Mutating a nanobody against a bacterial DUF4286 protein

The target was a bacterial DUF4286 domain-containing protein, of which the sequence used here may represent a single domain. The site addressed by the binder, a nanobody, combined a helical surface with a neighbouring strand.

Target sequence: MILYNVTVSIDASIEENWLNWMRQKHINDVLNTGCFKEARLSRVNGEEEGGVTYAITYFAPTVDLYEEYQKEHAIVLQQEHTELFGGKFAAFRTILNVIEEFKR

Starting nanobody: QWQLVESGGGLVQAGGSLRLSCTASGFTFSELNMGWYRQTAGNEREWVALINPFDKTLYADSVKGRFTISRDNAKNTVYLQMNSLKPEDTAVYYCTADDNQIGQPEKLYWGQGTPVTVSS

Structure prediction before any mutation:
Amino acid sequence: MILYNVTVSIDASIEENWLNWMRQKHINDVLNTGCFKEARLSRVNGEEEGGVTYAITYFAPTVDLYEEYQKEHAIVLQQEHTELFGGKFAAFRTILNVIEEFKR
Amino acid sequence: QWQLVESGGGLVQAGGSLRLSCTASGFTFSELNMGWYRQTAGNEREWVALINPFDKTLYADSVKGRFTISRDNAKNTVYLQMNSLKPEDTAVYYCTADDNQIGQPEKLYWGQGTPVTVSS
Repeated sequence: MILYNVTVSIDASIEENWLNWMRQKHINDVLNTGCFKEARLSRVNGEEEGGVTYAITYFAPTVDLYEEYQKEHAIVLQQEHTELFGGKFAAFRTILNVIEEFKR
Repeated sequence: QWQLVESGGGLVQAGGSLRLSCTASGFTFSELNMGWYRQTAGNEREWVALINPFDKTLYADSVKGRFTISRDNAKNTVYLQMNSLKPEDTAVYYCTADDNQIGQPEKLYWGQGTPVTVSS
């Protein structure tokens, strides 16, 4: 299991538009590539000046599916985001290999 | 300490061809998304083309079928082959590098631009 986590700091002025677009279109477009089996959208809590931060965590079953996403799909989906919100966001990407899950 | 240096711009007649080059230094070039934007007088910069580290390409509708982006990682160079040029393609063309590697903030870098004029 690979977690592809995208942390995005966005200008507060575009938050409602960005969230609507993410919920209604973009996250579904990413899932529809077939590379990820689920996604989680979270608000990052904390003090921010003029901005708000969200994390989108995409769950890839295998490293091969994550790599297919980066090779074939990421450029299109990221360009769509940049066309709409360029200049008003900053992104930070991490890759997590799930070592162990703990349940109560 | 990084550089993006465009070359190959100039004056060309409508229907002609031109090849732009952009040499990058101070980057891990093979891991960058490379691209081209253009700006006409009095307008915002518009996206033209992108190429990722795996040679996947994407084009704006206005240039699709006429322009080809390519890269040579051995030379740290991205190219824009522009065919069937129209007066509407007259602009300053900017090379871009998008460094969106894992574990660091994404950053978009811009060259100084190379002017292209297409005469009728």

All structures and outcomes described here were computed, and none rested on a binding measurement. Residues are numbered sequentially along each chain, not by an antibody scheme.

In the starting model, the binder's CDR2 loop and framework Trp47 lay against the target's helical surface, from Lys71 to Gln79, while CDR3 ran along the target strand from Ala91 to Ile95. Each round mutated the best design so far, termed the parent sequence, and was compared with it.

1. The first round put phenylalanine in place of Asn100, a CDR3 residue that hydrogen-bonded to target Gln78. When evaluated, the mutation hurt predicted binding, and it was dropped. The ring packed against target Arg93 and the bond to Gln78 disappeared, suggesting that the new packing did not repay the loss of a polar partner.

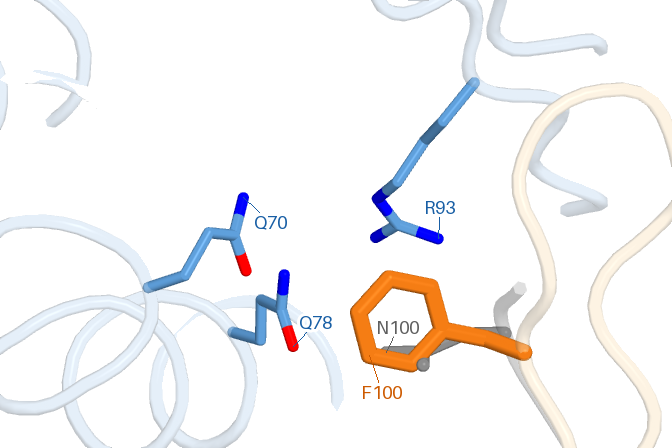
Phenylalanine in place of Asn100 near target Gln70, Gln78 and Arg93, with the old side chain gray, the new one orange and target residues blue. These views use one predicted model apiece and draw its polar contacts as dashes; some don't hold up in repeat predictions, and the text doesn't count them.

2. Aspartate was introduced in place of Asn33, which in CDR1 only grazed target Gln78. Relative to the parent sequence the prediction was better, and the mutation was kept. Asp33 made only glancing contact with target Ile75 and Gln78, so the contacts did not explain the gain.

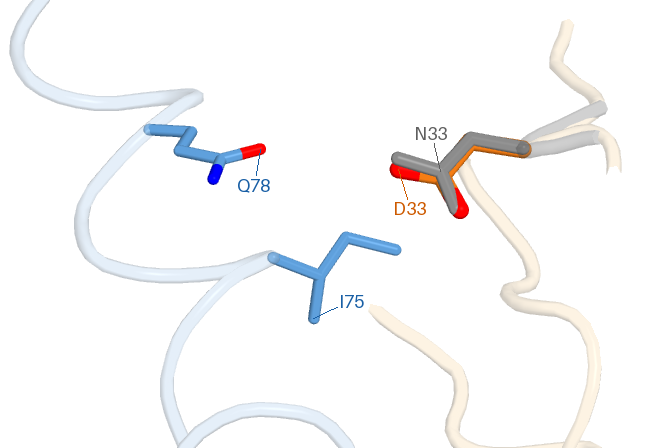
Aspartate in place of Asn33, beside target Ile75 and Gln78.

3. Proline was tried in place of Ile102, a CDR3 residue resting on target Arg93, Thr94 and Ile95. Following this mutation, the nanobody was expected to bind more tightly, and it became the parent sequence. Pro102 packed against Ile95 alone. Because proline restricts the backbone, it may have held the loop in a shape suited to the strand, outweighing the lost packing.

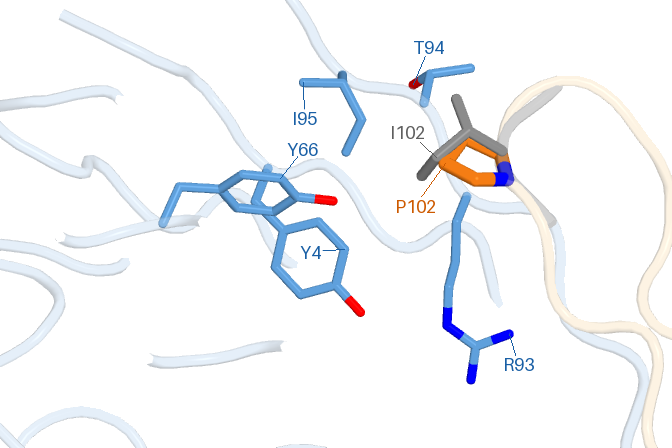
Proline in place of Ile102, with target Tyr4, Tyr66, Arg93, Thr94 and Ile95.

4. This round combined tryptophan in place of Phe54 (CDR2) with glutamine in place of Glu106 (CDR3). Phe54 had leaned on target Lys71, while Glu106 had packed against target Ala91, bonded to it backbone to backbone and formed a salt bridge with target Arg93. The pair was predicted to leave binding about unchanged, and the parent sequence stood. Trp54 reached target Gln70 as well as Lys71; Gln106 kept the Ala91 contacts and hydrogen-bonded to Arg93. A neutral polar partner may therefore serve Arg93, although the two mutations could have offset each other.

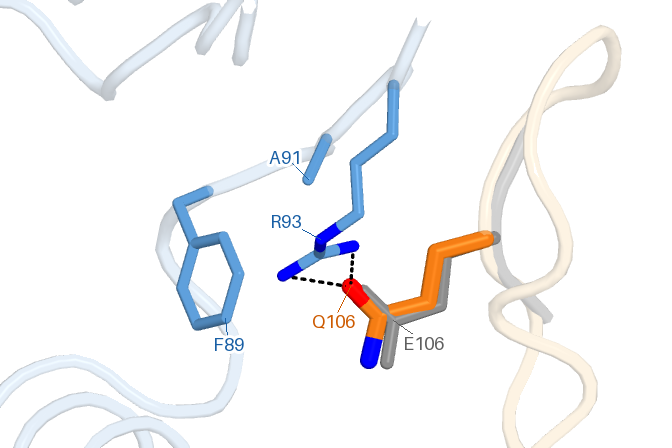
Glutamine in place of Glu106, with target Phe89, Ala91 and Arg93.

5. CDR2 received phenylalanine in place of Leu50, which touched target Ile75 and Gln79, and glutamate in place of Leu58, which touched target Val76 and Gln79. The binder bearing both was modelled as engaging the target far less tightly than the parent sequence, and was discarded. Phe50 kept the same partners, whereas Glu58 lost Gln79. Crowding by the ring or a charge against nonpolar Val76 could have been responsible, but this round did not separate them.

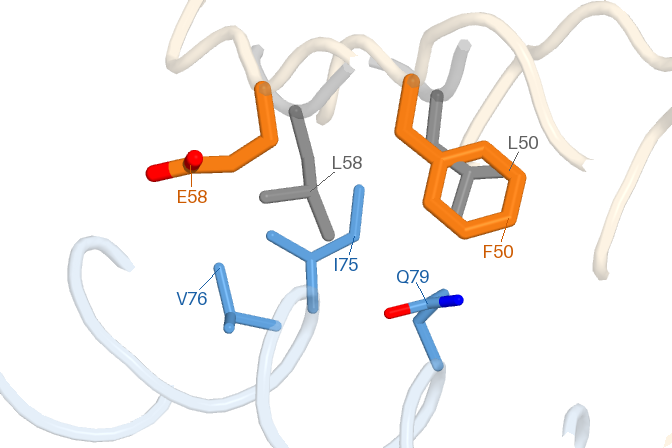
Phenylalanine in place of Leu50 and glutamate in place of Leu58, with target Ile75, Val76 and Gln79.

6. Aspartate in place of Asn52 (CDR2) was paired with tyrosine in place of Gly103 (CDR3). Asn52 had hydrogen-bonded to the backbone of target Lys71, and the Gly103 backbone to that of target Arg93. On evaluation the pair weakened computed binding and was not retained. Tyr103 kept its backbone bond, packed against target Thr94 and Ile95, and bonded to the Ile95 backbone. Asp52 lost the Lys71 bond and binder Lys56 lost its salt bridge to target Glu72, both settling against target Ile75. The polar losses in CDR2 plausibly outweighed the additions in CDR3, though neither mutation was isolated.

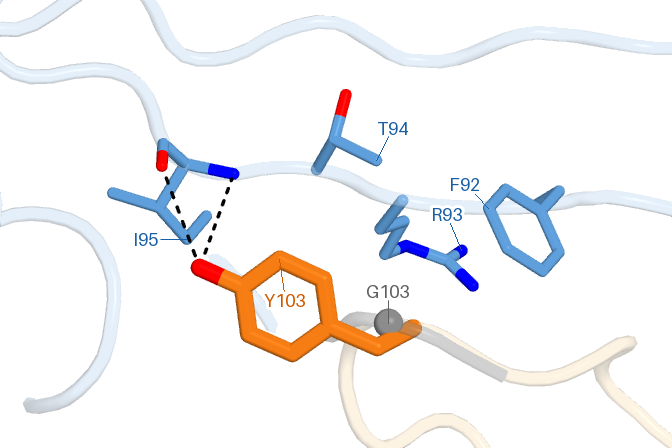
Tyrosine in place of Gly103, along target Phe92, Arg93, Thr94 and Ile95.

7. Glutamate was put in place of Asn52, the binder's link to the target Lys71 backbone. After this mutation, binding was expected to be far weaker, and the parent sequence remained. The variant could not be placed reliably on the target, leaving no contacts to interpret. One possible reason is that glutamate is longer than asparagine and lacks the amide that can donate a hydrogen bond to a backbone carbonyl.

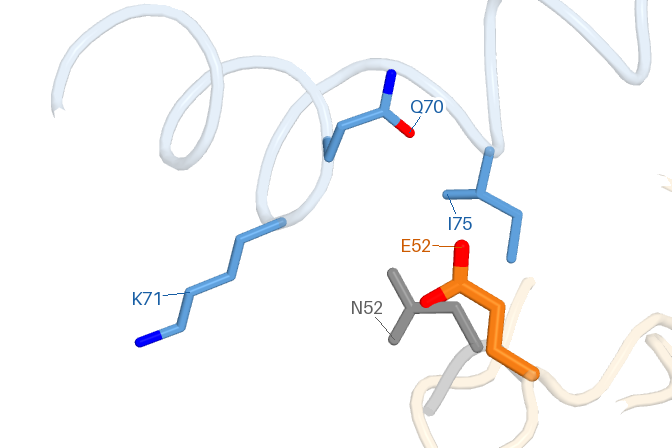
Glutamate in place of Asn52, with target Gln70, Lys71 and Ile75.

8. Isoleucine was tested in place of Glu106, the CDR3 partner of target Ala91 and Arg93. Against the parent sequence, it was predicted to make a much poorer binder and was set aside. The Ala91 contacts survived, but the salt bridge gave way to simple packing, and binder Asn100 gained a hydrogen bond to Arg93. That bond apparently could not make up for a nonpolar side chain beside the charged arginine.

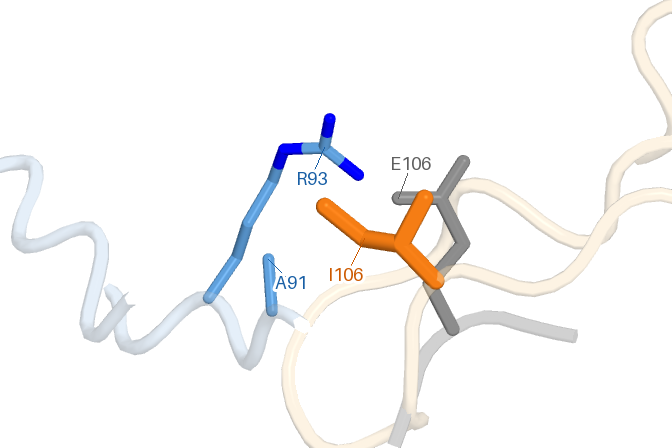
Isoleucine in place of Glu106, beside target Ala91 and Arg93.

9. Methionine was introduced in place of Gln104, a CDR3 residue that brushed target Ala91, Phe92 and Arg93. The resulting binder engaged the target less tightly in the prediction than the parent sequence did, and was not kept. Met104 only skimmed Phe92 and Arg93, so direct contacts offered little explanation.

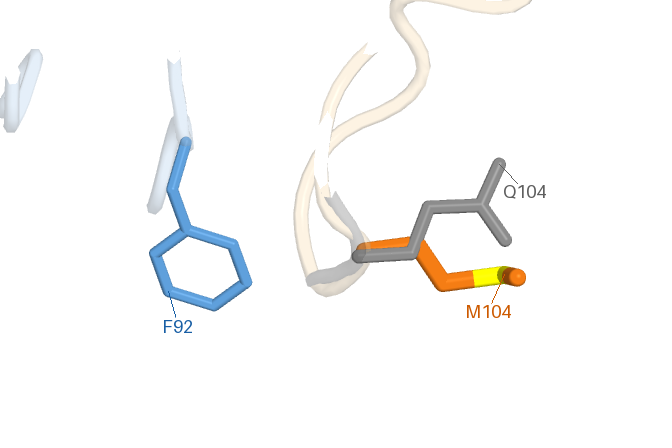
Methionine in place of Gln104, near target Phe92.

10. Phenylalanine in place of Leu50, which lay against target Ile75 and Gln79, was next examined alone. It hurt predicted binding severely and was rejected. The ring met the same residues as leucine had, which suggested a poor fit of size or shape. This mutation could thus have accounted for the loss in round 5, leaving the effect of Glu58 unknown.

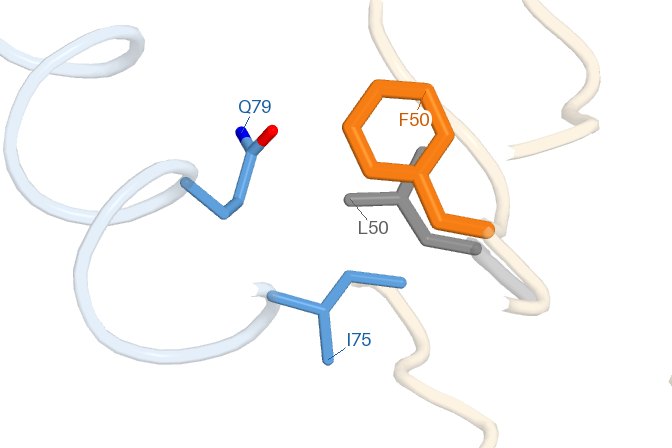
Phenylalanine in place of Leu50, against target Ile75 and Gln79.

11. Isoleucine in place of Leu58 (CDR2) accompanied threonine in place of Lys107 (CDR3). Leu58 had packed against target Val76 and Gln79, whereas Lys107 had no persistent target contact. The computed comparison with the parent sequence came out better, and both mutations were carried forward. Ile58 added target Ile75 to its partners, and binder Asp33 and Asn52 now also packed against Ile75; Thr107 made no lasting contact. A closer fit around Ile75 was a likely reason, but an indirect contribution from Thr107 could not be excluded.

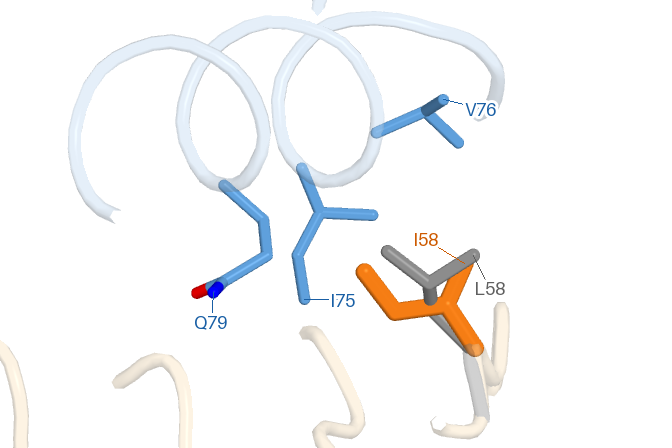
Isoleucine in place of Leu58, with target Ile75, Val76 and Gln79.

12. Phenylalanine was tried in place of Ile51, a CDR2 residue in marginal contact with target Ile75. Following the mutation, the nanobody was expected to bind less tightly, so Ile51 stayed. Phe51 was just as peripheral, and the contacts did not account for the loss; the larger ring may have disturbed the binder's own packing beneath the loop.

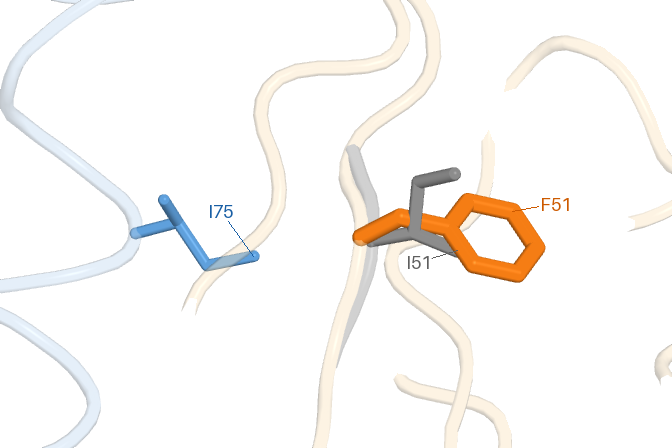
Phenylalanine in place of Ile51, near target Ile75.

13. This round put phenylalanine in place of Asn52 and serine in place of Phe54. Asn52 had bonded to the target Lys71 backbone and touched Ile75, while Phe54 had rested on Lys71. Against the parent sequence, the pair was predicted to give a far poorer binder and was abandoned. No dependable model of the complex emerged. Removing both the amide and the neighbouring ring may have released CDR2 from Lys71, though their shares could not be assigned.

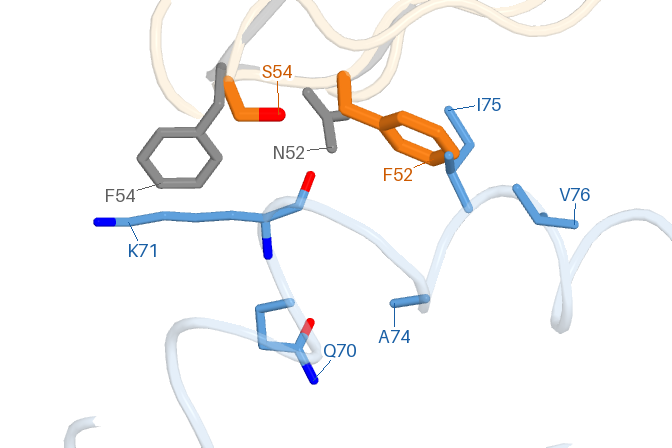
Phenylalanine in place of Asn52 and serine in place of Phe54, overlaid on the earlier design's pose, with target Gln70, Lys71, Ala74, Ile75 and Val76.

14. Tyrosine was introduced in place of Phe54, the CDR2 ring lying on target Lys71. The binder bearing it was predicted to engage the target about as tightly as the parent sequence, which was retained. Tyr54 also lay on Lys71, suggesting that the ring supplied the contact and the hydroxyl added little.

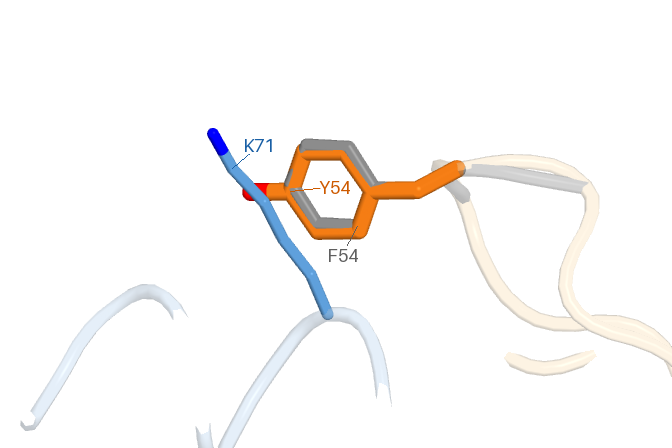
Tyrosine in place of Phe54, against target Lys71.

15. Phenylalanine was put in place of both Asp33 (CDR1), which packed against target Ile75, and Leu50 (CDR2), which met Ile75 and Gln79. When evaluated, the combination greatly impaired predicted binding and was dropped. The variant found no trustworthy position on the target. Two rings may have crowded Ile75, but since Phe50 alone had been very damaging, little could be concluded about Phe33.

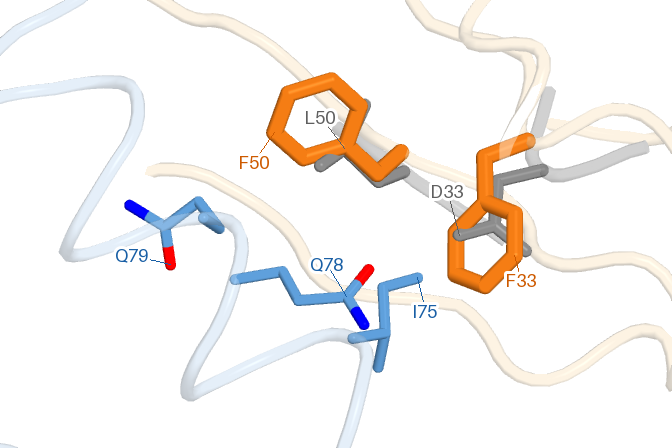
Phenylalanine in place of both Asp33 and Leu50, with target Ile75, Gln78 and Gln79.

16. Aspartate was tested in place of Glu106, which contacted target Ala91 and formed the salt bridge with Arg93. Relative to the parent sequence the prediction was worse, and glutamate remained. Asp106 preserved the backbone bond, the packing and the salt bridge, so no lost contact explained the result. The shorter side chain may have reached Arg93 with poorer geometry.

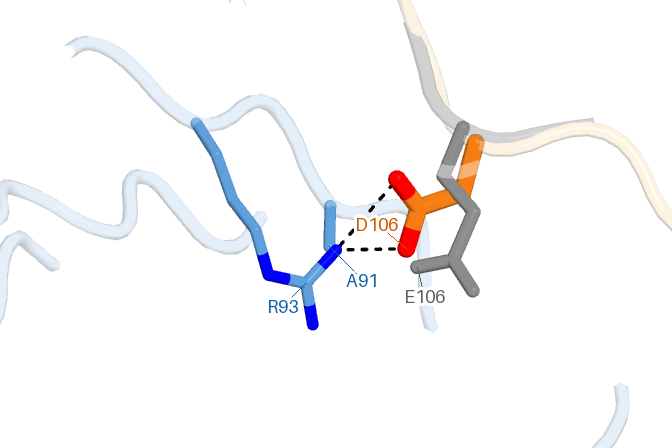
Aspartate in place of Glu106, beside target Ala91 and Arg93.

The best design overall came from round 11 and was predicted to bind far better than the starting nanobody. It carried aspartate in place of Asn33, isoleucine in place of Leu58, proline in place of Ile102 and threonine in place of Lys107, and its interface was modelled with confidence.

Final nanobody: QWQLVESGGGLVQAGGSLRLSCTASGFTFSELDMGWYRQTAGNEREWVALINPFDKTIYADSVKGRFTISRDNAKNTVYLQMNSLKPEDTAVYYCTADDNQPGQPETLYWGQGTPVTVSS

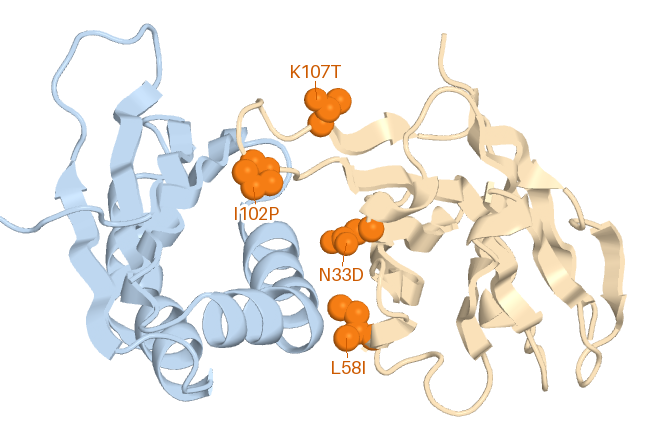
The whole final complex, with the target pale blue, the binder pale orange and the side chains that differ from the start as orange spheres.

On the helical surface, the predictions favored medium-sized aliphatic side chains against target Ile75, Val76 and Gln79. Binder Leu50 and Ile58 supplied these, supported by Trp47 and Asp33, although Ile58 was only tested together with Thr107. At target Lys71, they favored the short amide of binder Asn52 for the backbone hydrogen bond, beside an aromatic residue at position 54, where phenylalanine and tyrosine served about equally.

Along the strand, the favored binder paired the backbones of Gly103 and Glu106 with target Arg93 and Ala91, and set Pro102 and Pro105 against target Ile95 and Phe92. Binder position 106 appeared to need a polar side chain of glutamate's length for Arg93, and Asn100 provided a polar partner for target Gln78. The predictions argued against phenylalanine at binder positions 50, 51 and 100, glutamate at 52, methionine at 104, and a nonpolar or shortened side chain at 106. Overall, they favored close aliphatic packing and well-placed hydrogen bonds over added bulk.